Shaping a minibinder for a Paenibacillus DUF4262 protein

The surface this binder covers is centred on one helix of the target, a DUF4262 domain-containing protein from Paenibacillus. The helix exposes both nonpolar and charged side chains, and it is flanked by a strand and by loops that form a largely hydrophobic patch. The binder, a 63-residue minibinder, meets this surface with its first two helices and a C-terminal loop.

Target sequence: MTMNREERKKAMKMATAIAEMGWRADIVPASEYDGIHANYHTHGLQENFGHIDFQVVLPIDPSKTHAVMFQIIENIKEGKVYEEGKLYDDIIPMPMGFKVFKECGRDVLRLLIPDGQGRHPDDPQCEPFFRLQLDDYPFDS

Starting binder sequence: MDFEKSDKIIKKNKKAKQLVLYAFYGSIAGPEKGKKAVIEKLGEKEYKINYDFLKKNGFDIDN

Here is the predicted structure of the unmutated complex.
Amino acid sequence: MTMNREERKKAMKMATAIAEMGWRADIVPASEYDGIHANYHTHGLQENFGHIDFQVVLPIDPSKTHAVMFQIIENIKEGKVYEEGKLYDDIIPMPMGFKVFKECGRDVLRLLIPDGQGRHPDDPQCEPFFRLQLDDYPFDS
Amino acid sequence: MDFEKSDKIIKKNKKAKQLVLYAFYGSIAGPEKGKKAVIEKLGEKEYKINYDFLKKNGFDIDN
């Protein structure tokens, strides 16, 4: 199959960007999905850095969320390994956690962000907005 | 703004990235806590410079 000149230029540019970054993110805001959950998730972390890909489902502003994802990836590049069941304060100045979920037949590490009083989503007193992070909503399609 | 442009801005300006991270924290903990924390981190001068930079570049960093 022979790609034309424009297709080859686009493919090379995309491959260069992936090689430069070593990862990429798919950004699906809540407005383009179910109106409740965002779905920001990574690709390439396992292959390039030996770390499970992760996702963020809390529908906070995409630009701010993207910066959090960059910080997580920078930490991974420096040797950090994030695991479910532990809390981490090396991303923003409050402890955040992770939990494994299925997405399209693969495991991803979902970021769990506490509410404004530091209560985690598994706490029944956690604010409802933050508790939506534990919804086992399928992204299988 | 797409995320390729966001990547370039954040990659090139680490103080601006810090401001965005603290704006994210402010979306959780309250805008006053977020602003206070980033000013403690960067100082008032760098806060103002990078706030203006981010607003000009289309970032939504108000809470």

All structures and outcomes here come from computation, with nothing measured in the laboratory. Each variant is compared with the parent sequence, meaning the best design so far. Replacements are always in the binder.

Q: Binder Ser6 in helix 1 grazes target His66, Ile28 in helix 2 rests against target Met94, Ile113, Asp115 and Phe130, and Phe59 in the loop lies on target Ser63. What follows from p.Ser6Thr, p.Ile28Leu and p.Phe59Arg?

A: The variant is a far poorer predicted binder, and the parent sequence stays. It cannot be placed on the target reliably, so there are no new contacts to interpret and no single replacement to blame.

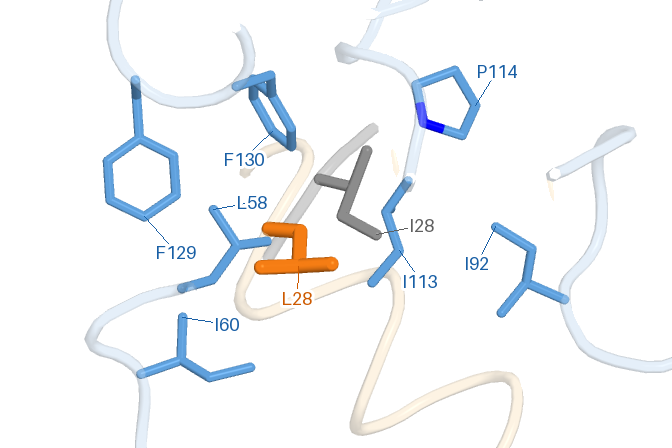
The site of p.Ile28Leu, with the old side chain in gray, the new one in orange and target residues, including Ile60, Ile113 and Phe130, in blue. Only one of the repeated predictions is pictured each time, with dashes for its possible hydrogen bonds; the text goes by what most predictions agree on, which may be fewer bonds.

Q: Binder Ser27 in helix 2 hydrogen-bonds to target Lys64. What does p.Ser27Ala do?

A: Predicted binding is about the same, and the replacement is not kept. Ala27 makes no lasting contact, while binder Asp60 gains a salt bridge to target Lys64. The serine's hydrogen bond appears dispensable or easily compensated.

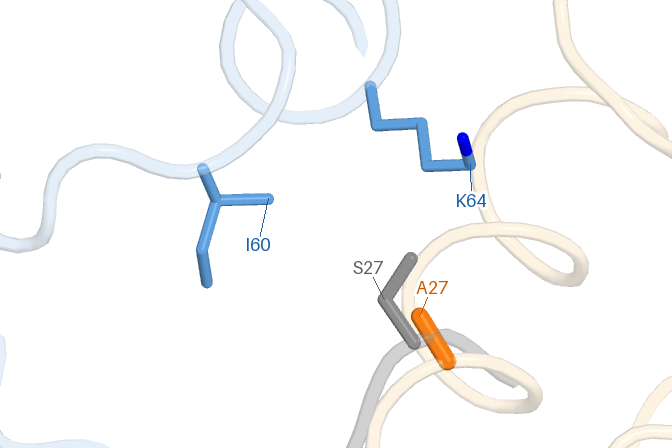
p.Ser27Ala beside target Ile60 and Lys64.

Q: Binder Ala29 in helix 2 only just reaches target Gly116. How does p.Ala29Phe fare?

A: It makes little predicted difference, so the parent sequence stands. The ring meets target Met94, Ile113, Asp115, Gly116 and Phe130, but contacts elsewhere shift, and binder Lys17 loses its salt bridge to target Glu74. Gains and losses may cancel.

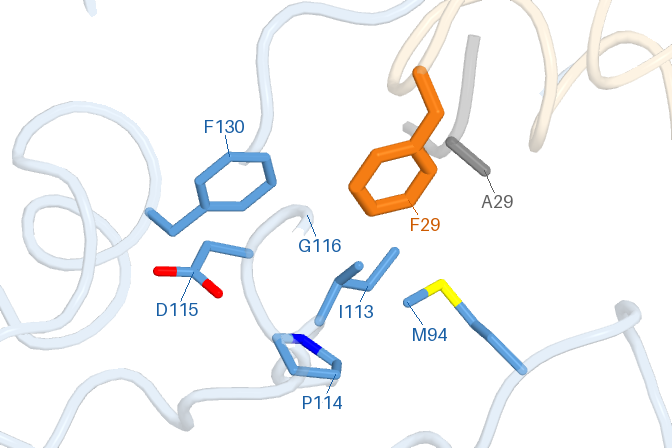
p.Ala29Phe with target Met94, Ile113, Asp115, Gly116 and Phe130.

Q: Binder Asp7 in helix 1 touches target Met21 and Phe70 and hydrogen-bonds to His66, while binder Ala29 skims target Gly116. What comes of p.Asp7Ser with p.Ala29Met?

A: The pair is predicted to boost binding, and both enter the parent sequence. Ser7 keeps only the contact with target Phe70, and Met29 settles against target Gly116. Removing a charge from nonpolar surroundings may help, as may methionine's longer reach, but their effects cannot be separated.

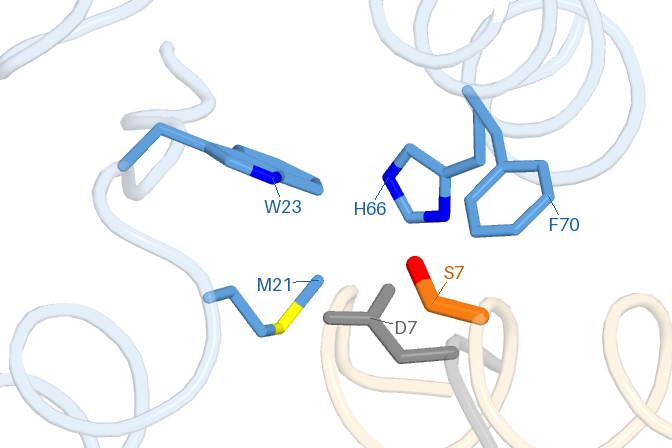
p.Asp7Ser among target Met21, Trp23, His66 and Phe70.

Q: Binder Ile28 sits on target Met94, Ile113, Asp115 and Phe130, and Asp60 in the binder's loop lies against the similarly charged target Asp61. What happens with p.Ile28Leu and p.Asp60Gln?

A: They are predicted to destabilize the complex greatly and are dropped. Leu28 trades target Asp115 for Ile60, and Gln60 still touches target Asp61. These modest shifts hardly explain the loss. Leucine at 28 is common to both large declines so far, suggesting that isoleucine's branching close to the backbone matters.

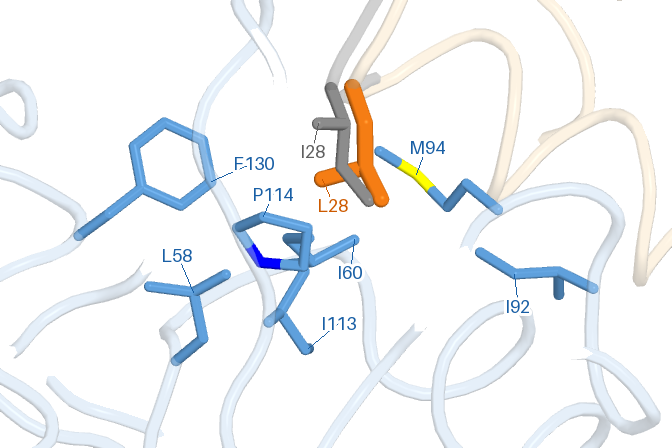
p.Ile28Leu with target Ile60, Met94, Ile113 and Phe130.

Q: Binder Ile10 in helix 1 leans on target Ala67 and Phe70. What is the effect of p.Ile10Phe?

A: This variant is a better predicted binder and becomes the parent sequence. Phe10 retains both contacts and adds target His66, although binder Lys11 leaves target Phe70. The gain belongs to this one replacement, probably because a broad ring covers the small alanine and its aromatic neighbours more fully.

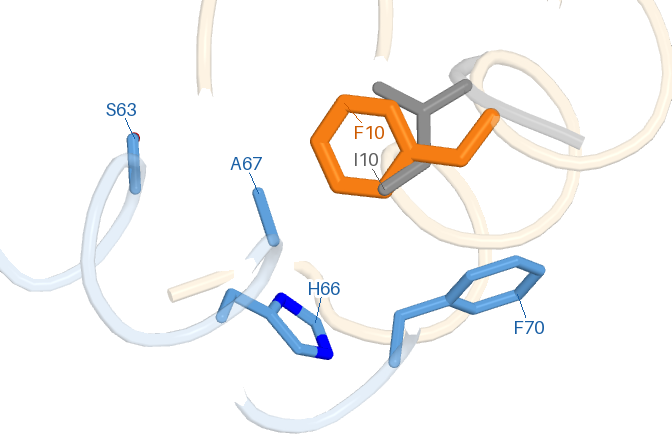
p.Ile10Phe facing target His66, Ala67 and Phe70.

Q: Binder Ile28 still occupies the patch formed by target Met94, Ile113, Asp115 and Phe130. What about p.Ile28Ala?

A: It is predicted to diminish binding sharply and is discarded. Ala28 reaches only target Phe130, and binder Leu21 loses target Ile92. A lone methyl group probably leaves too much of this hydrophobic patch uncovered.

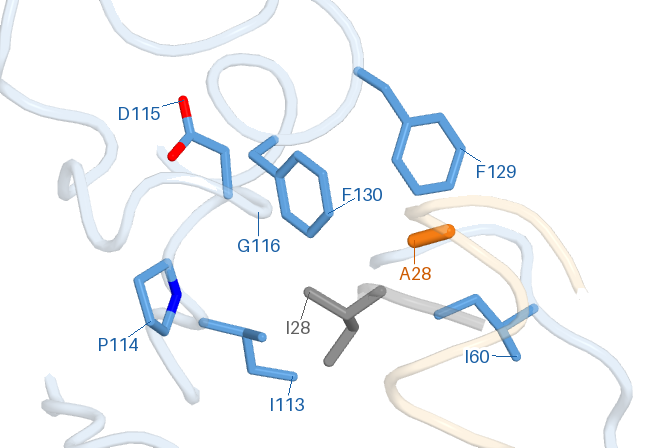
p.Ile28Ala near target Ile113, Asp115 and Phe130.

Q: Binder Phe3 in helix 1 contacts target Trp23, Ala25 and His66. In helix 2, binder Val20 touches target Lys64 and Ala67, and binder Ala23 touches the same lysine. How do p.Phe3Gln, p.Val20Ile and p.Ala23Met compare?

A: Predicted binding holds level, and none is adopted. Gln3 lies along target Arg24, Ala25, Ile27 and His66 and hydrogen-bonds to the Ala25 backbone, perhaps making up for the lost ring. Ile20 and Met23 add bulk without finding new partners.

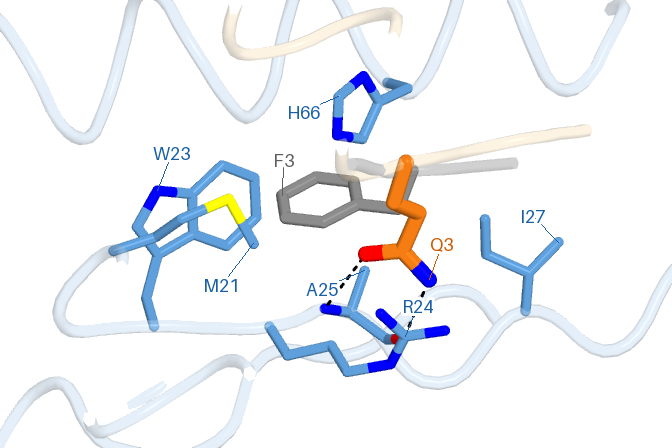
p.Phe3Gln with target Trp23, Arg24, Ala25, Ile27 and His66.

Q: In the binder's loop, Asp60 sits near target Asp61, and Asp62 has a backbone hydrogen bond with target Lys64. What do p.Asp60Gln and p.Asp62Glu bring?

A: The modelled complex is about as stable as before, so the parent sequence remains. Gln60 rests on target Asp61, while Glu62 has no persistent partner. Since Gln60 is tolerated here, Leu28 looks the likelier cause of the earlier decline when those two were paired.

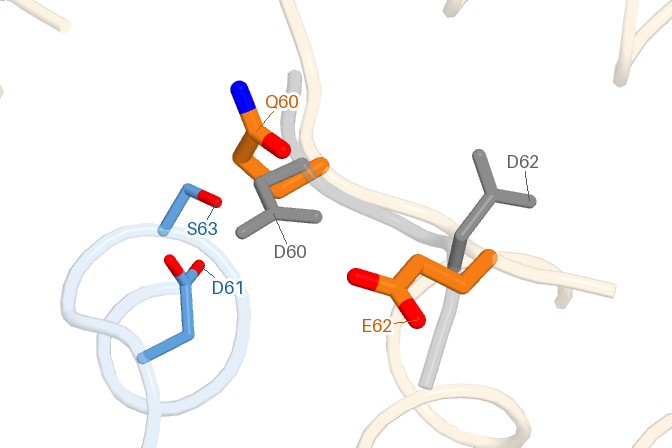
p.Asp60Gln and p.Asp62Glu alongside target Asp61 and Ser63.

Q: Near opposite ends of the binder, Met1 brushes target His66 and Ile61 brushes target Lys64. What results from p.Met1Thr and p.Ile61Trp?

A: The variant is a comparable predicted binder and is set aside. Thr1 makes no regular contact, while Trp61 hydrogen-bonds to target Ser63 and lies against Lys64. Binder Asn63 loses its hydrogen bond to that lysine, so the loop may simply exchange one attachment for another.

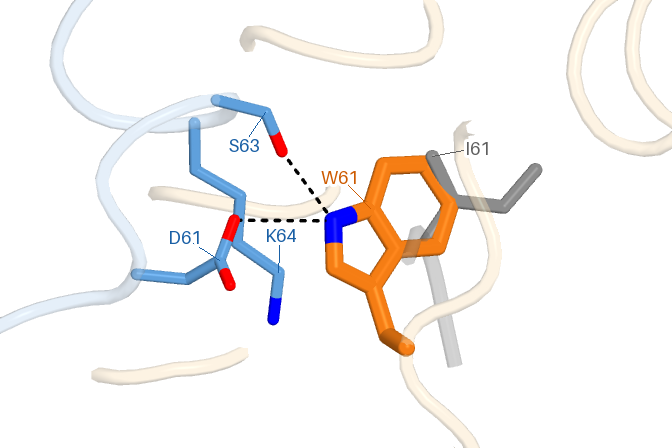
p.Ile61Trp near target Asp61, Ser63 and Lys64, with the old binder overlaid on the new pose.

Q: Binder Ser7 touches target Phe70, Leu21 in helix 2 spans target Ala67, Val68, Gln71 and Ile92, and binder Asp60 neighbours target Asp61. Where do p.Ser7Thr, p.Leu21Met and p.Asp60Glu lead?

A: Predicted binding scarcely moves, and the parent sequence is retained. Thr7 switches to target Met21, binder Met21 keeps leucine's partners except Ile92, and Glu60 only skirts the surface. Another nonpolar side chain of similar size seems acceptable at binder position 21.

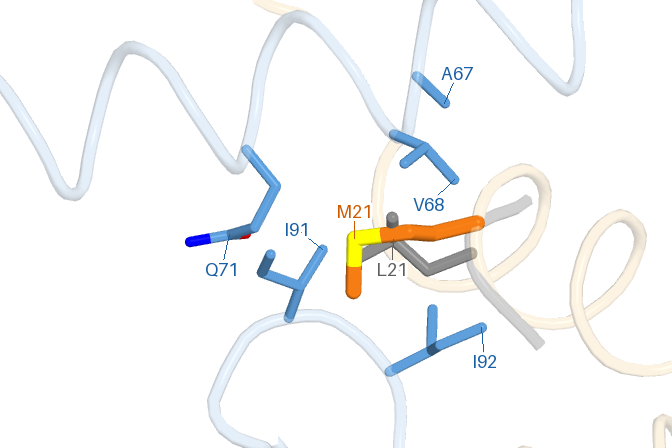
p.Leu21Met against target Ala67, Val68, Gln71 and Ile92.

Q: Binder Phe10 covers target His66, Ala67 and Phe70. In helix 2, Lys17 touches target Phe70 and hydrogen-bonds to Gln71, and binder Val20 meets target Lys64 and Ala67. What do p.Phe10Ala, p.Lys17Gln and p.Val20Ile do?

A: They give a poorer predicted binder and are not carried forward. Ala10 retains only target Phe70, Gln17 hydrogen-bonds to the backbone of target Ala67, and Ile20 keeps valine's partners. Losing the ring is a plausible cause given its earlier benefit, though the other replacements may contribute.

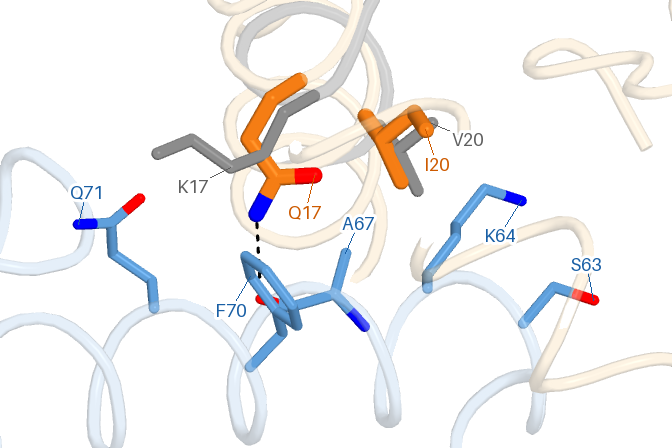
p.Val20Ile and p.Lys17Gln with target Lys64, Ala67, Phe70 and Gln71.

Q: Binder Phe3 meets target Trp23, Ala25 and His66, and binder Leu21 meets target Ala67, Val68, Gln71 and Ile92. Phe24 in helix 2 nestles among target Ile60, Lys64, Thr65, Val68, Ile92 and Ile113. How do p.Phe3Leu, p.Leu21Ile and p.Phe24Leu fare?

A: Computed binding is essentially unchanged, and the parent sequence stays. Leu3 touches target Ile27 and His66, Ile21 adds target Ile91, and Leu24 keeps just target Ile60 and Lys64. Binder Lys14 and Lys17 gain salt bridges to target Glu74. These may compensate, or Phe24 may matter less than its contacts suggest.

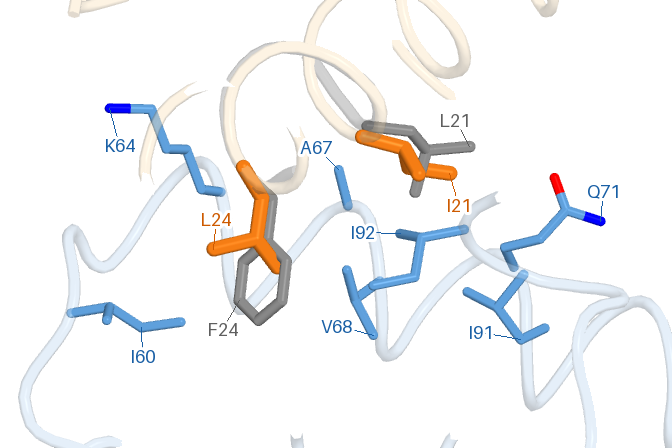
p.Leu21Ile and p.Phe24Leu with target Ile60, Lys64, Val68, Ile91 and Ile92.

Q: Binder Met1 lightly touches target His66. In helix 2, Tyr25 lies over target Ile92, Pro93 and Met94, while binder Ser27 touches target Ile60 and hydrogen-bonds to Lys64. What follows from p.Met1Gln, p.Tyr25Met and p.Ser27Asp?

A: The combination is predicted to destabilize the complex and is rejected. Gln1 reaches target Ser63, Met25 keeps tyrosine's partners, and Asp27 forms a salt bridge with target Lys64, which loses its hydrogen bond to binder Asn63. Stripping water from a carboxylate or giving up the flat ring could outweigh the new bridge, but neither is tested alone.

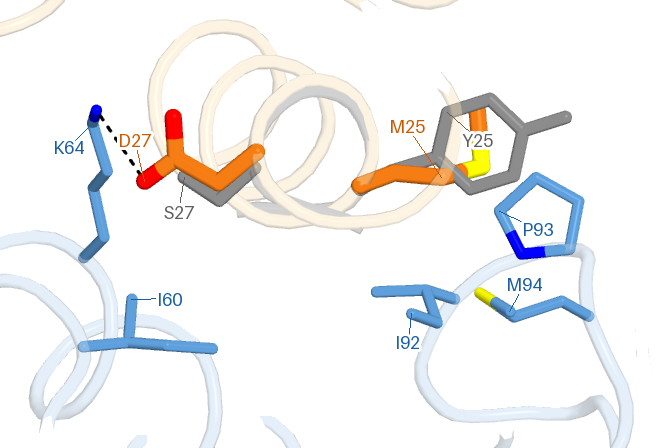
p.Tyr25Met and p.Ser27Asp with target Ile60, Lys64, Ile92, Pro93 and Met94.

Q: Binder Phe24 contacts target Ile60, Lys64, Thr65, Val68, Ile92 and Ile113. Binder Ser27 also engages Ile60 and Lys64, and binder Asp60 faces target Asp61. What happens with p.Phe24Ala, p.Ser27Gly and p.Asp60Asn?

A: Together they are predicted to stabilize the complex, and all join the parent sequence. Ala24 touches only target Lys64, and Gly27 has no consistent contact. Asn60 hydrogen-bonds to target Asp61 and has a backbone hydrogen bond with Ser63. Binder Lys14 and Lys17 form salt bridges with target Glu74, and binder Met29 reaches target Met94. Exchanging charge repulsion for a hydrogen bond may help, although neutral Gln60 brings no evident gain in earlier variants. Smaller side chains may also let helix 2 seat differently. The credit belongs to the set.

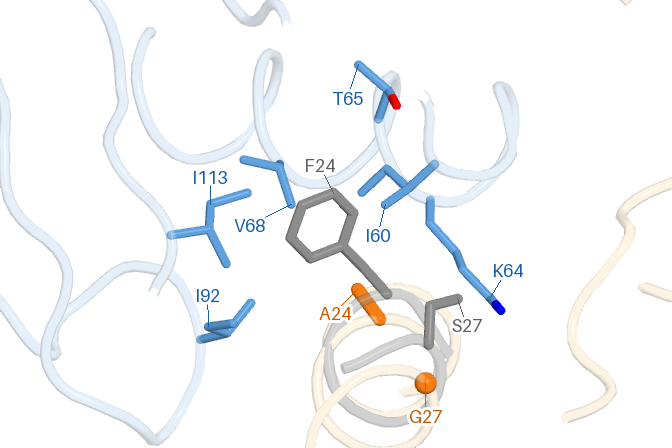
p.Phe24Ala and p.Ser27Gly with target Ile60, Lys64, Val68, Ile92 and Ile113.

Q: Binder Phe3 now rests on target Trp23, Ala25, Ile27 and His66. What does p.Phe3Tyr change?

A: Predicted binding stays much the same, and phenylalanine is kept. Tyr3 exchanges target Ala25 for Phe70, and its hydroxyl appears to be accommodated without adding anything useful.

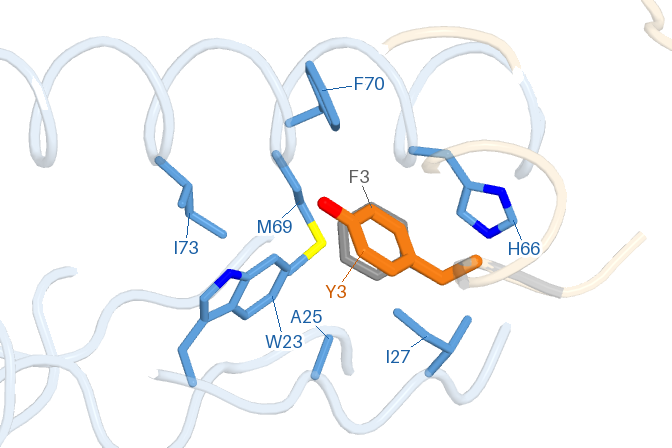
p.Phe3Tyr among target Trp23, Ala25, Ile27, His66 and Phe70.

The best design overall carries p.Asp7Ser, p.Ile10Phe, p.Phe24Ala, p.Ser27Gly, p.Ala29Met and p.Asp60Asn. It is a far better predicted binder than the starting design, and its interface is modelled with confidence.

Final binder sequence: MDFEKSSKIFKKNKKAKQLVLYAAYGGIMGPEKGKKAVIEKLGEKEYKINYDFLKKNGFNIDN

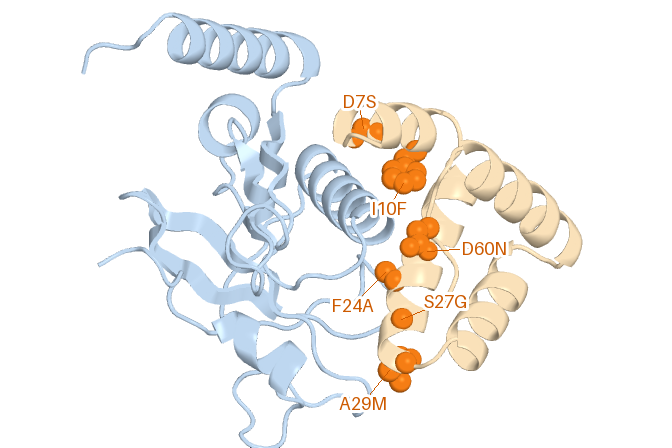
The whole final complex, with the target in pale blue, the binder in pale orange and side chains that differ from the start as orange spheres.

Against this target, the predictions favor two hydrophobic anchors. One is phenylalanine at binder position 10, covering target His66, Ala67 and Phe70. The other is isoleucine at 28, on target Met94, Ile113, Asp115 and Phe130. Between them, the favored design has a medium nonpolar side chain at 21, tyrosine at 25 over target Pro93, and lysines at 14 and 17 paired with target Glu74.

Supported only as combinations are serine at 7 with methionine at 29, and small residues at 24 and 27 with asparagine at 60 facing target Asp61. Binder position 3 accepts aromatic, aliphatic or polar side chains, and extra bulk at 20, 23 or 61 shows no predicted benefit.

The predictions argue most strongly against alanine at 28, and probably leucine there too. With less certainty, they disfavor shrinking position 10, or pairing the loss of Tyr25 with an acid at 27. Extra contacts alone are a poor guide, since the predictions seem to reward the fit of a few side chains more than added bulk.